Researcher: The target is pyruvate synthase, with this sequence: MFFILEIRFHGRGGQGAKTAAAFIAEAAQREGKFVQSFPEYGAERQGAPVTAFTRISDSRIYLHCGITEPDIVVVVDPTLLKSIPVAEGLKENGMLVVNTVEPIEKVREHTGFNGKIITVDATKIAVEEIGKAVTNTAMLGALEKAKEIVPFEHLLEITREHFTYKLGEDVAERNVKALKRAYEEAKVW

The starting minibinder is: ETSEEKFSRILKEAQGNPSEEEFKKLLEEFDKVAEEFLKKEPTISQLFELAFYEDALDYIAANR

Co-folded model of the target and the binder:
Amino acid sequence: MFFILEIRFHGRGGQGAKTAAAFIAEAAQREGKFVQSFPEYGAERQGAPVTAFTRISDSRIYLHCGITEPDIVVVVDPTLLKSIPVAEGLKENGMLVVNTVEPIEKVREHTGFNGKIITVDATKIAVEEIGKAVTNTAMLGALEKAKEIVPFEHLLEITREHFTYKLGEDVAERNVKALKRAYEEAKVW
Amino acid sequence: ETSEEKFSRILKEAQGNPSEEEFKKLLEEFDKVAEEFLKKEPTISQLFELAFYEDALDYIAANR
């Protein structure tokens, strides 16, 4: 009866995996959902692998444990495909959303995942639209293509709002463009 | 000074091109403030704020 959507984000320090996990949770909460977001804490900062989690449900969430069998895994850094088991515990009927330029065959080989995969060159999009290789916003666009977690226009609106407040209108519009472009360019396999 | 004000101050100082020793101390201070912040069971909006500052500092660390 309870459906809890569990999302695991993989990145490296500074790539925005923690921010993306919290951001999609906040967006879902604005739609009236119950949410959790939490990082998997480690000691390393400078380029070390980082994991973050999101739970979304129509019902109150009483879980207090980590996510071991996610429904969706989002990989914001392509170098992680070879260096950590990003698909560990990912449900067979789940989805893998990956920042990569590699052919799908290599992605399946590196991850061992044979289910639904969404790929996008989020690094290129981030560099071209934002001017930095910070891919979290673009990866939210790819995530929305994989599964409509919130209405897409609401996600754009929240992105514009947060970035305008934090970094100004120019940066906000660049991030909105990156998110929208990633949604449009992401490939489903 | 609230936790959020400390996060903002630490980020501003990190953006000011500190020495390696100064930057390390900023990260250590940030971690202590974040640990205390998390003990207070923050709201999702507060968690977003923490994550934003963490990612910004980690970006600076990765590109120094």
């Amino acid at each position: 009866m309870f459906f809890i959507l569990e999302i695991r984000f993989h990145g490296r320090g500074g790539q925005g995996a923690k921010t993306a996990a919290a951001f999609i949770a906040e967006a879902a909460q604005r739609e009236g959902k119950f949410v959790q977001s939490f990082p998997e804490y480690g000691a390393e900062r400078q380029g070390a692998p980082v994991t973050a989690f999101t739970r979304i449900s129509d019902s109150r969430i009483y879980l207090h444990c980590g996510i071991t069998e996610p429904d969706i895994v989002v990989v914001v850094d392509p170098t992680l495909l070879k260096s950590i088991p990003v698909a560990e515990g990912l449900k067979e009927n789940g989805m893998l959303v990956v920042n990569t330029v590699e052919p799908i065959e290599k992605v399946r080989e590196h991850t061992g995942f044979n289910g639904k995969i969404i790929t996008v060159d989020a690094t290129k999009i981030a560099v071209e639209e934002i001017g930095k290789a910070v891919t979290n916003t673009a990866m939210l666009g790819a995530l929305e293509k994989a599964k409509e977690i919130v209405p897409f226009e609401h996600l754009l609106e929240i992105t514009r709002e947060h970035f305008t407040y934090k970094l100004g209108e120019d940066v906000a519009e660049r991030n909105v463009k990156a998110l929208k472009r990633a949604y449009e360019e992401a490939k489903v396999w | 000074e609230t936790s959020e004000e400390k996060f903002s101050r630490i980020l501003k100082e990190a953006q000011g091109n500190p020495s390696e020793e100064e930057f390390k101390k900023l990260l250590e201070e940030f971690d202590k403030v974040a640990e205390e912040f998390l003990k207070k069971e923050p709201t999702i909006s507060q968690l977003f704020e923490l994550a934003f500052y963490e990612d910004a500092l980690d970006y600076i660390a990765a590109n120094r």

Modeller: All structures and outcomes here are computed predictions, untested by experiment.

Researcher: How does the binder fare with p.Leu38Lys, p.Leu47Met and p.Asp55Ser?

Modeller: It is a far poorer predicted binder, so the start remains the baseline. Binder Asp55 lies against target Gly16 and hydrogen-bonds to target Thr19, including its backbone. Serine may be too short to do the same, but the mutant has no reliable placement, and the edits cannot be separated.

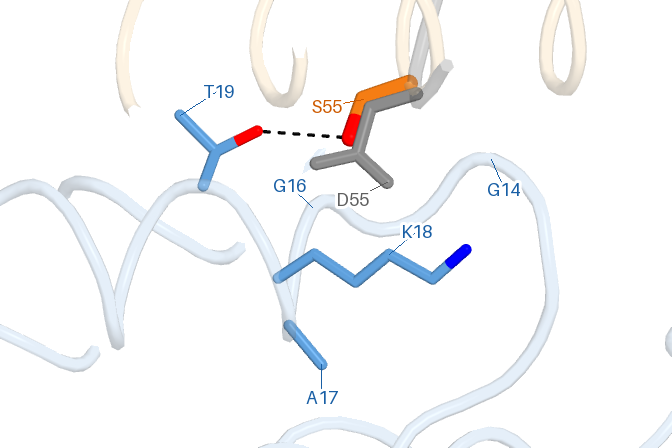
The p.Asp55Ser edit, old side chain gray and new orange, with target Gly16, Lys18 and Thr19 in blue. Here and below, any dashes link polar atoms that lie close in one sampled model; only those that persist from model to model count as bonds in the text.

Researcher: What about p.Asp55Thr with p.Ala61Tyr?

Modeller: This is a poorer predicted binder. Tyr61 rests on target Gln46, and Thr55 keeps a hydrogen bond to target Thr19 but loses the one to its backbone. A carboxylate probably suits that backbone better than a hydroxyl does.

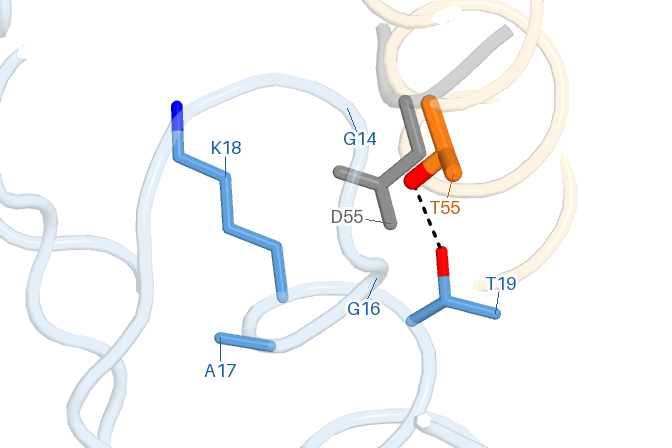
The p.Asp55Thr edit with target Gly14, Gly16 and Thr19.

Researcher: And p.Ile44Val with p.Ala61Arg?

Modeller: That mutant is also a poorer predicted binder. Val44 retains isoleucine's contacts with target Ala25, Glu26, Gln29 and Val35, while Arg61 adds a backbone hydrogen bond with target Gln46. The contacts don't explain the decline.

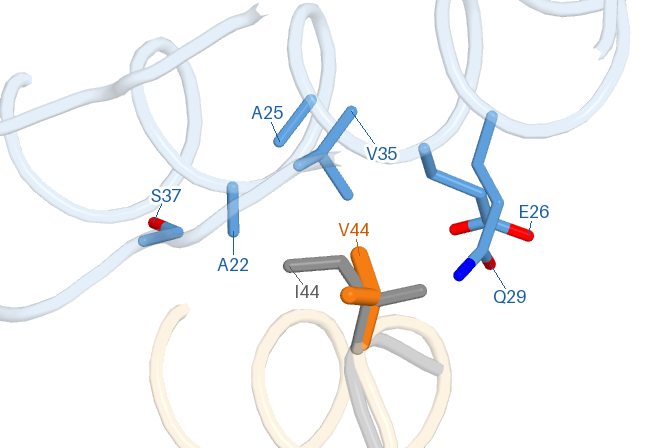
The p.Ile44Val edit with target Ala25, Glu26, Gln29 and Val35.

Researcher: What do p.Leu47Met, p.Phe48Lys and p.Asp58Thr give?

Modeller: A far poorer predicted binder, with no dependable pose. In the baseline, Phe48 nestles among target Thr19, Ala22, Phe23 and His162, and Asp58 forms a salt bridge with target Arg45. Putting a charge in that largely nonpolar patch could hurt, as could removing the bridge.

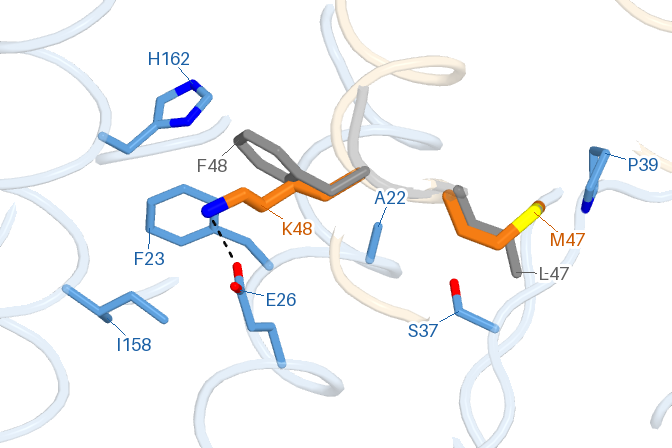
The p.Phe48Lys and p.Leu47Met edits with target Ala22, Phe23, Ser37 and His162.

Researcher: How about p.Asp31Gln, p.Glu49Lys and p.Glu54Asp?

Modeller: The result is a poorer predicted binder, and its placement is uncertain. The original acids pair with target Arg45, Lys166 and Lys18, respectively. The edits neutralize the first, reverse the second and shorten the third, plausibly spoiling the match to this basic surface.

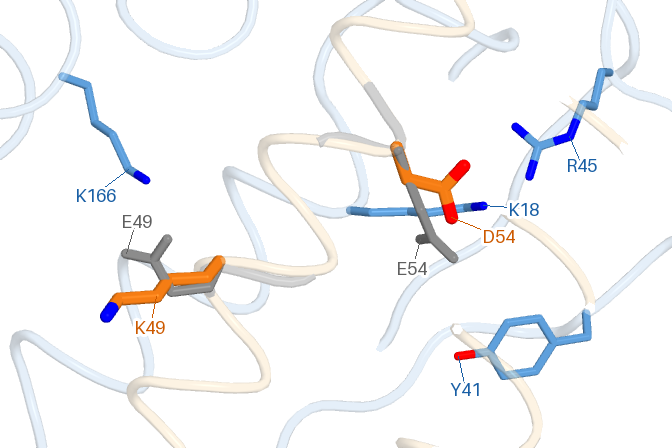
The p.Glu54Asp and p.Glu49Lys edits, overlaid on the baseline's pose, with target Lys18, Arg45 and Lys166.

Researcher: And p.Glu49Asp with p.Glu54Ser?

Modeller: This is a better predicted binder and becomes the baseline. Asp49 keeps the salt bridge to target Lys166, though binder Tyr53 loses its hydrogen bond there. Ser54 meets target Tyr41 and hydrogen-bonds to target Lys18, which now bridges to binder Asp58 and contacts binder Asp55. The small serine may let neighbouring acids engage that lysine.

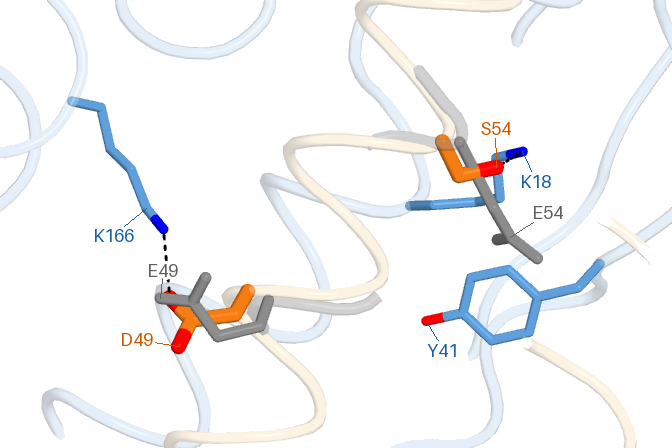
The p.Glu54Ser and p.Glu49Asp edits with target Lys18, Tyr41 and Lys166.

Researcher: What happens with p.Phe48Tyr and p.Ala62Val?

Modeller: The mutant is a better predicted binder, and both edits carry forward. Tyr48 keeps an aromatic ring against target Thr19, Ala22, Phe23 and His162. Ala62 only grazes target Gly13, whereas valine also brushes target Arg45, Gln46 and Gly47. Either larger side chain might improve the fit, but the contacts don't settle which.

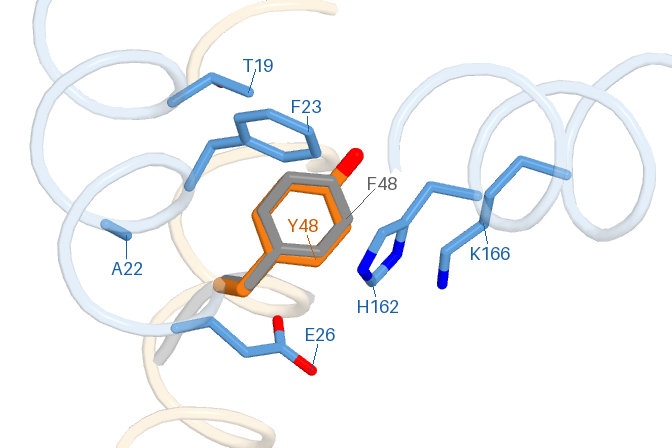
The p.Phe48Tyr edit with target Thr19, Ala22, Phe23 and His162.

Researcher: Next, p.Ile44Leu, p.Asp49Ser and p.Ser54Asp?

Modeller: That is a far poorer predicted binder. Leu44 loses target Val35, and Ser49 holds target Lys166 by a hydrogen bond instead of a salt bridge. Asp54 gains bridges to target Lys18 and Arg45, so new charge pairs alone do not guarantee improvement.

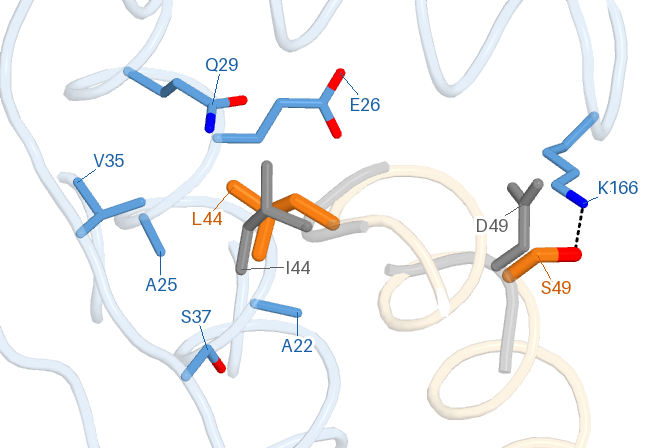
The p.Ile44Leu and p.Asp49Ser edits with target Ala25, Val35 and Lys166.

Researcher: What of p.Leu38Met, p.Leu50Ile and p.Phe52Met?

Modeller: They make a much poorer predicted binder. Both leucines lean on target Tyr41; Met38 moves to target Ser37, and Ile50 makes no lasting contact. Phe52 covers target Lys166 and Leu167, whereas methionine only skims the surface. Binder Ala51 also loses target Thr19, suggesting that the third helix sits less snugly.

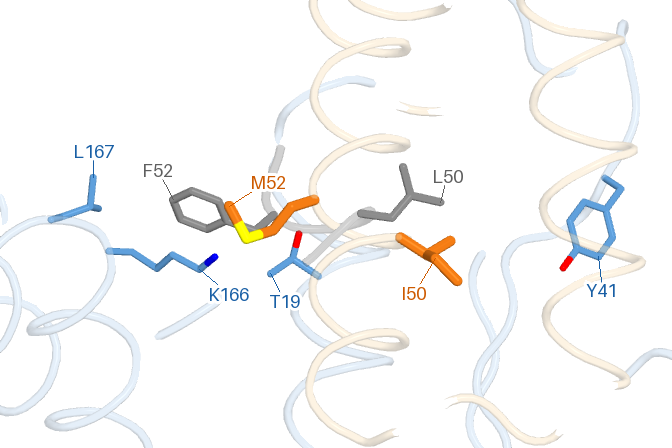
The p.Phe52Met and p.Leu50Ile edits with target Tyr41, Lys166 and Leu167.

Researcher: And p.Asp31Val with p.Phe52Ala?

Modeller: This mutant is a far poorer predicted binder and cannot be placed reliably. Valine cannot form a salt bridge with target Arg45, and alanine lacks the ring that covers target Lys166 and Leu167. Either loss could be responsible.

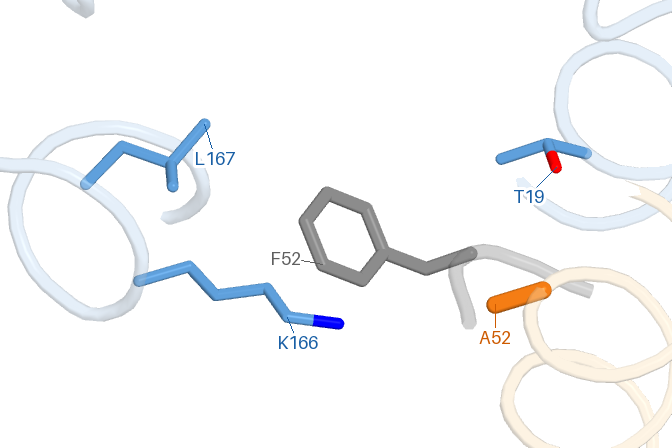
The p.Phe52Ala edit with target Thr19, Lys166 and Leu167.

Researcher: How do p.Ser19Asp and p.Ala56Met fare?

Modeller: The mutant is about as good a predicted binder as the baseline, which stays. Binder position 19, in a loop, has no stable target contact either way. Met56 reaches target Leu167, while binder Ala51 loses its packing against target Thr19, perhaps an even trade.

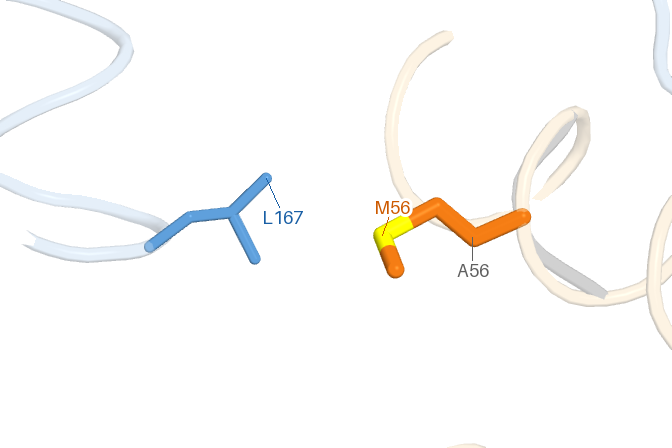
The p.Ala56Met edit with target Leu167.

Researcher: What about p.Phe30Trp with p.Leu38Tyr?

Modeller: It is a far poorer predicted binder. Trp30 loses a faint contact with target Arg45, and Tyr38 trades target Tyr41 for Pro39. Binder Asp55 loses its bridge to target Lys18, and binder Tyr59 leaves target Val134. Bulkier rings on the second helix may disturb how the third sits.

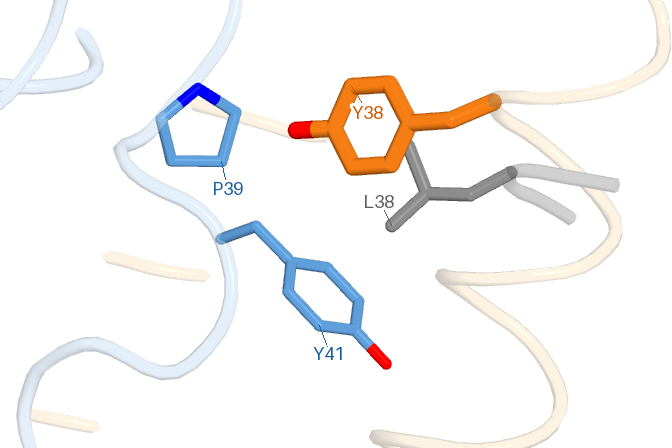
The p.Leu38Tyr edit with target Pro39 and Tyr41.

Researcher: And p.Ser8Lys, p.Ser19Asp and p.Leu38Lys?

Modeller: This is a better predicted binder, and all three edits enter the baseline. Lys38 still lies against target Tyr41, as its long hydrocarbon stem allows. Lys8, on the first helix, grazes target Tyr165, while Asp19 has no lasting target contact. Binder Tyr53 regains its hydrogen bond to target Lys166. No single edit can take the credit.

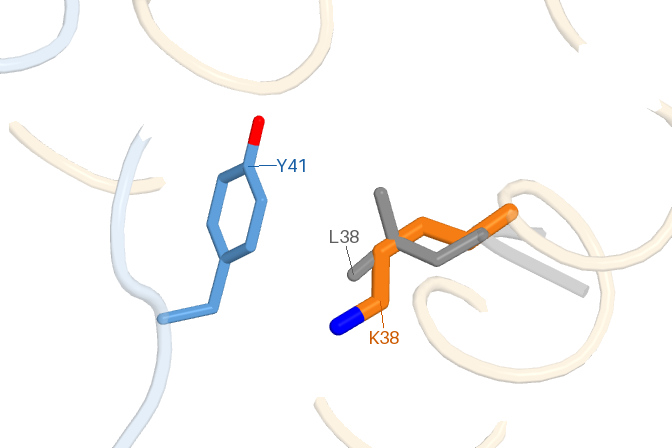
The p.Leu38Lys edit with target Tyr41.

Researcher: What follows from p.Asp31Gln and p.Ala51Gln?

Modeller: A far poorer predicted binder, in a shifted pose. Gln31 gives up the bridge to target Arg45. Ala51 sits against target Lys18 with a backbone hydrogen bond to target Thr19, and glutamine keeps neither. There may be too little room for it.

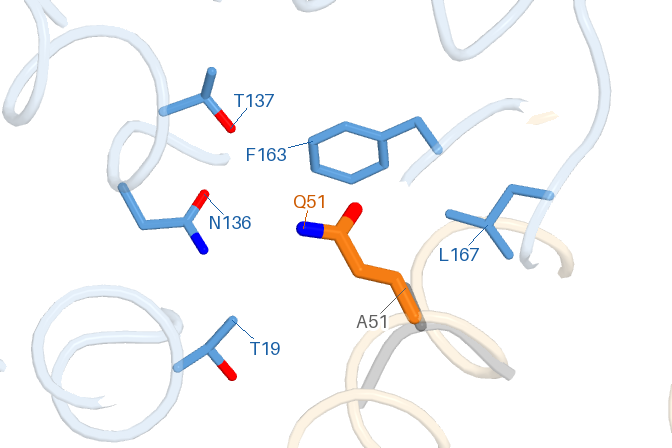
The p.Ala51Gln edit, with the old binder overlaid on the new pose, and target Thr19, Asn136 and Phe163.

Researcher: How about p.Asp55Glu with p.Ala61Val?

Modeller: That is a much poorer predicted binder. Glu55 hydrogen-bonds along the target backbone from Gly14 to Lys18, but loses aspartate's bridge to target Lys18 and hydrogen bonds to target Thr19. Binder Tyr59 loses its packing, and Val61 only brushes target Arg45. The longer acid may nudge the helix out of place.

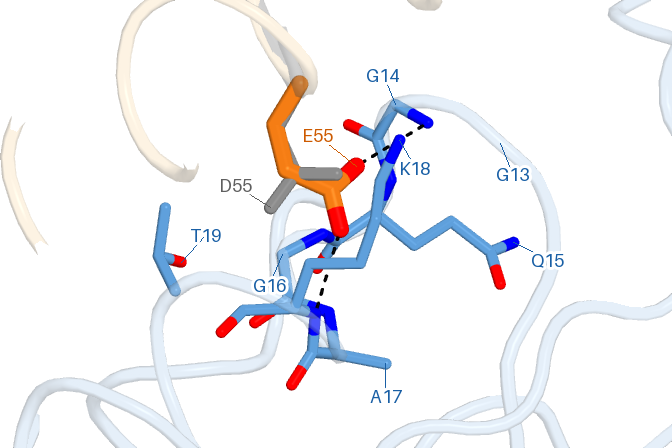
The p.Asp55Glu edit with target Gly13 through Thr19.

Researcher: And p.Lys38Gln, p.Leu47Phe and p.Asp55Gln?

Modeller: This mutant is a far poorer predicted binder. Phe47 gains packing against target Ala22, Ser37, Phe38 and Pro39, but Gln38 leaves target Tyr41. Neutral Gln55 loses the bond to target Thr19's backbone, and neither it nor binder Asp58 bridges to target Lys18. Those losses probably outweigh the added packing.

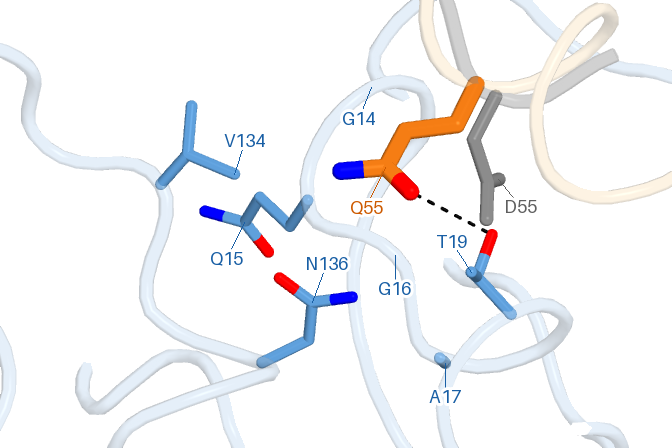
The p.Asp55Gln edit with target Gly14, Gly16 and Thr19.

Researcher: What do p.Tyr48Lys and p.Tyr59Leu do?

Modeller: They give a poorer predicted binder. Lys48 bridges to target Glu26 and hydrogen-bonds to target His162, but loses target Thr19. Tyr59 spans target Gly14 and Val134, whereas leucine scarcely reaches the glycine. The new polar contacts apparently cannot make up for the missing rings.

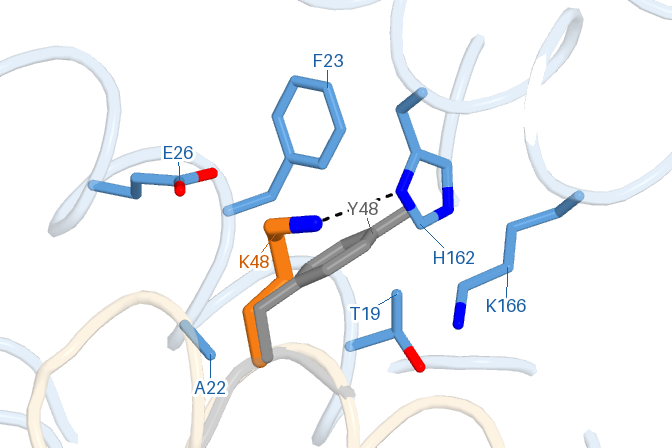
The p.Tyr48Lys edit with target Phe23, Glu26 and His162.

Researcher: Which design is best overall?

Modeller: The baseline carrying p.Ser8Lys, p.Ser19Asp, p.Leu38Lys, p.Phe48Tyr, p.Glu49Asp, p.Glu54Ser and p.Ala62Val. It is a far better predicted binder than the start, with a confidently modelled interface.

Its sequence is: ETSEEKFKRILKEAQGNPDEEEFKKLLEEFDKVAEEFKKKEPTISQLYDLAFYSDALDYIAVNR

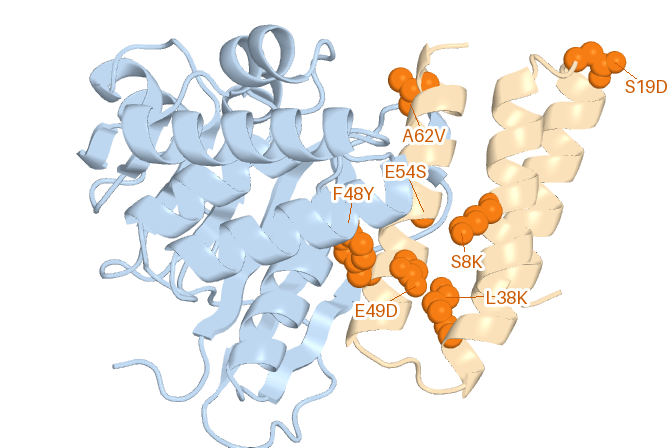
The final complex, target pale blue and binder pale orange, with side chains that differ from the start as orange spheres.

Researcher: What does this target want from a binder?

Modeller: The predictions favor a third helix that carries most of the interface. Its packing comes from Ile44 against target Val35, an aromatic ring at 48 beside target Phe23 and His162, Phe52 over target Lys166 and Leu167, and Tyr59 on target Gly14 and Val134. Binder Leu50 and Lys38 share target Tyr41, and small residues suit binder positions 51 and 54.

They also favor acids facing the target's basic residues: binder Asp31 and Asp58 for Arg45, Asp55 and Asp58 for Lys18, and Glu4 and Asp49 for Lys166. Asp55, which also holds target Thr19, seems to need both its length and its charge, since mutants with serine, threonine, glutamate or glutamine there are all poorer predicted binders.

Because the edits come in groups, each preference is an inference. Still, the predictions argue against removing those acids or interface rings, and against adding bulk at binder positions 30 and 51 or a ring at 38.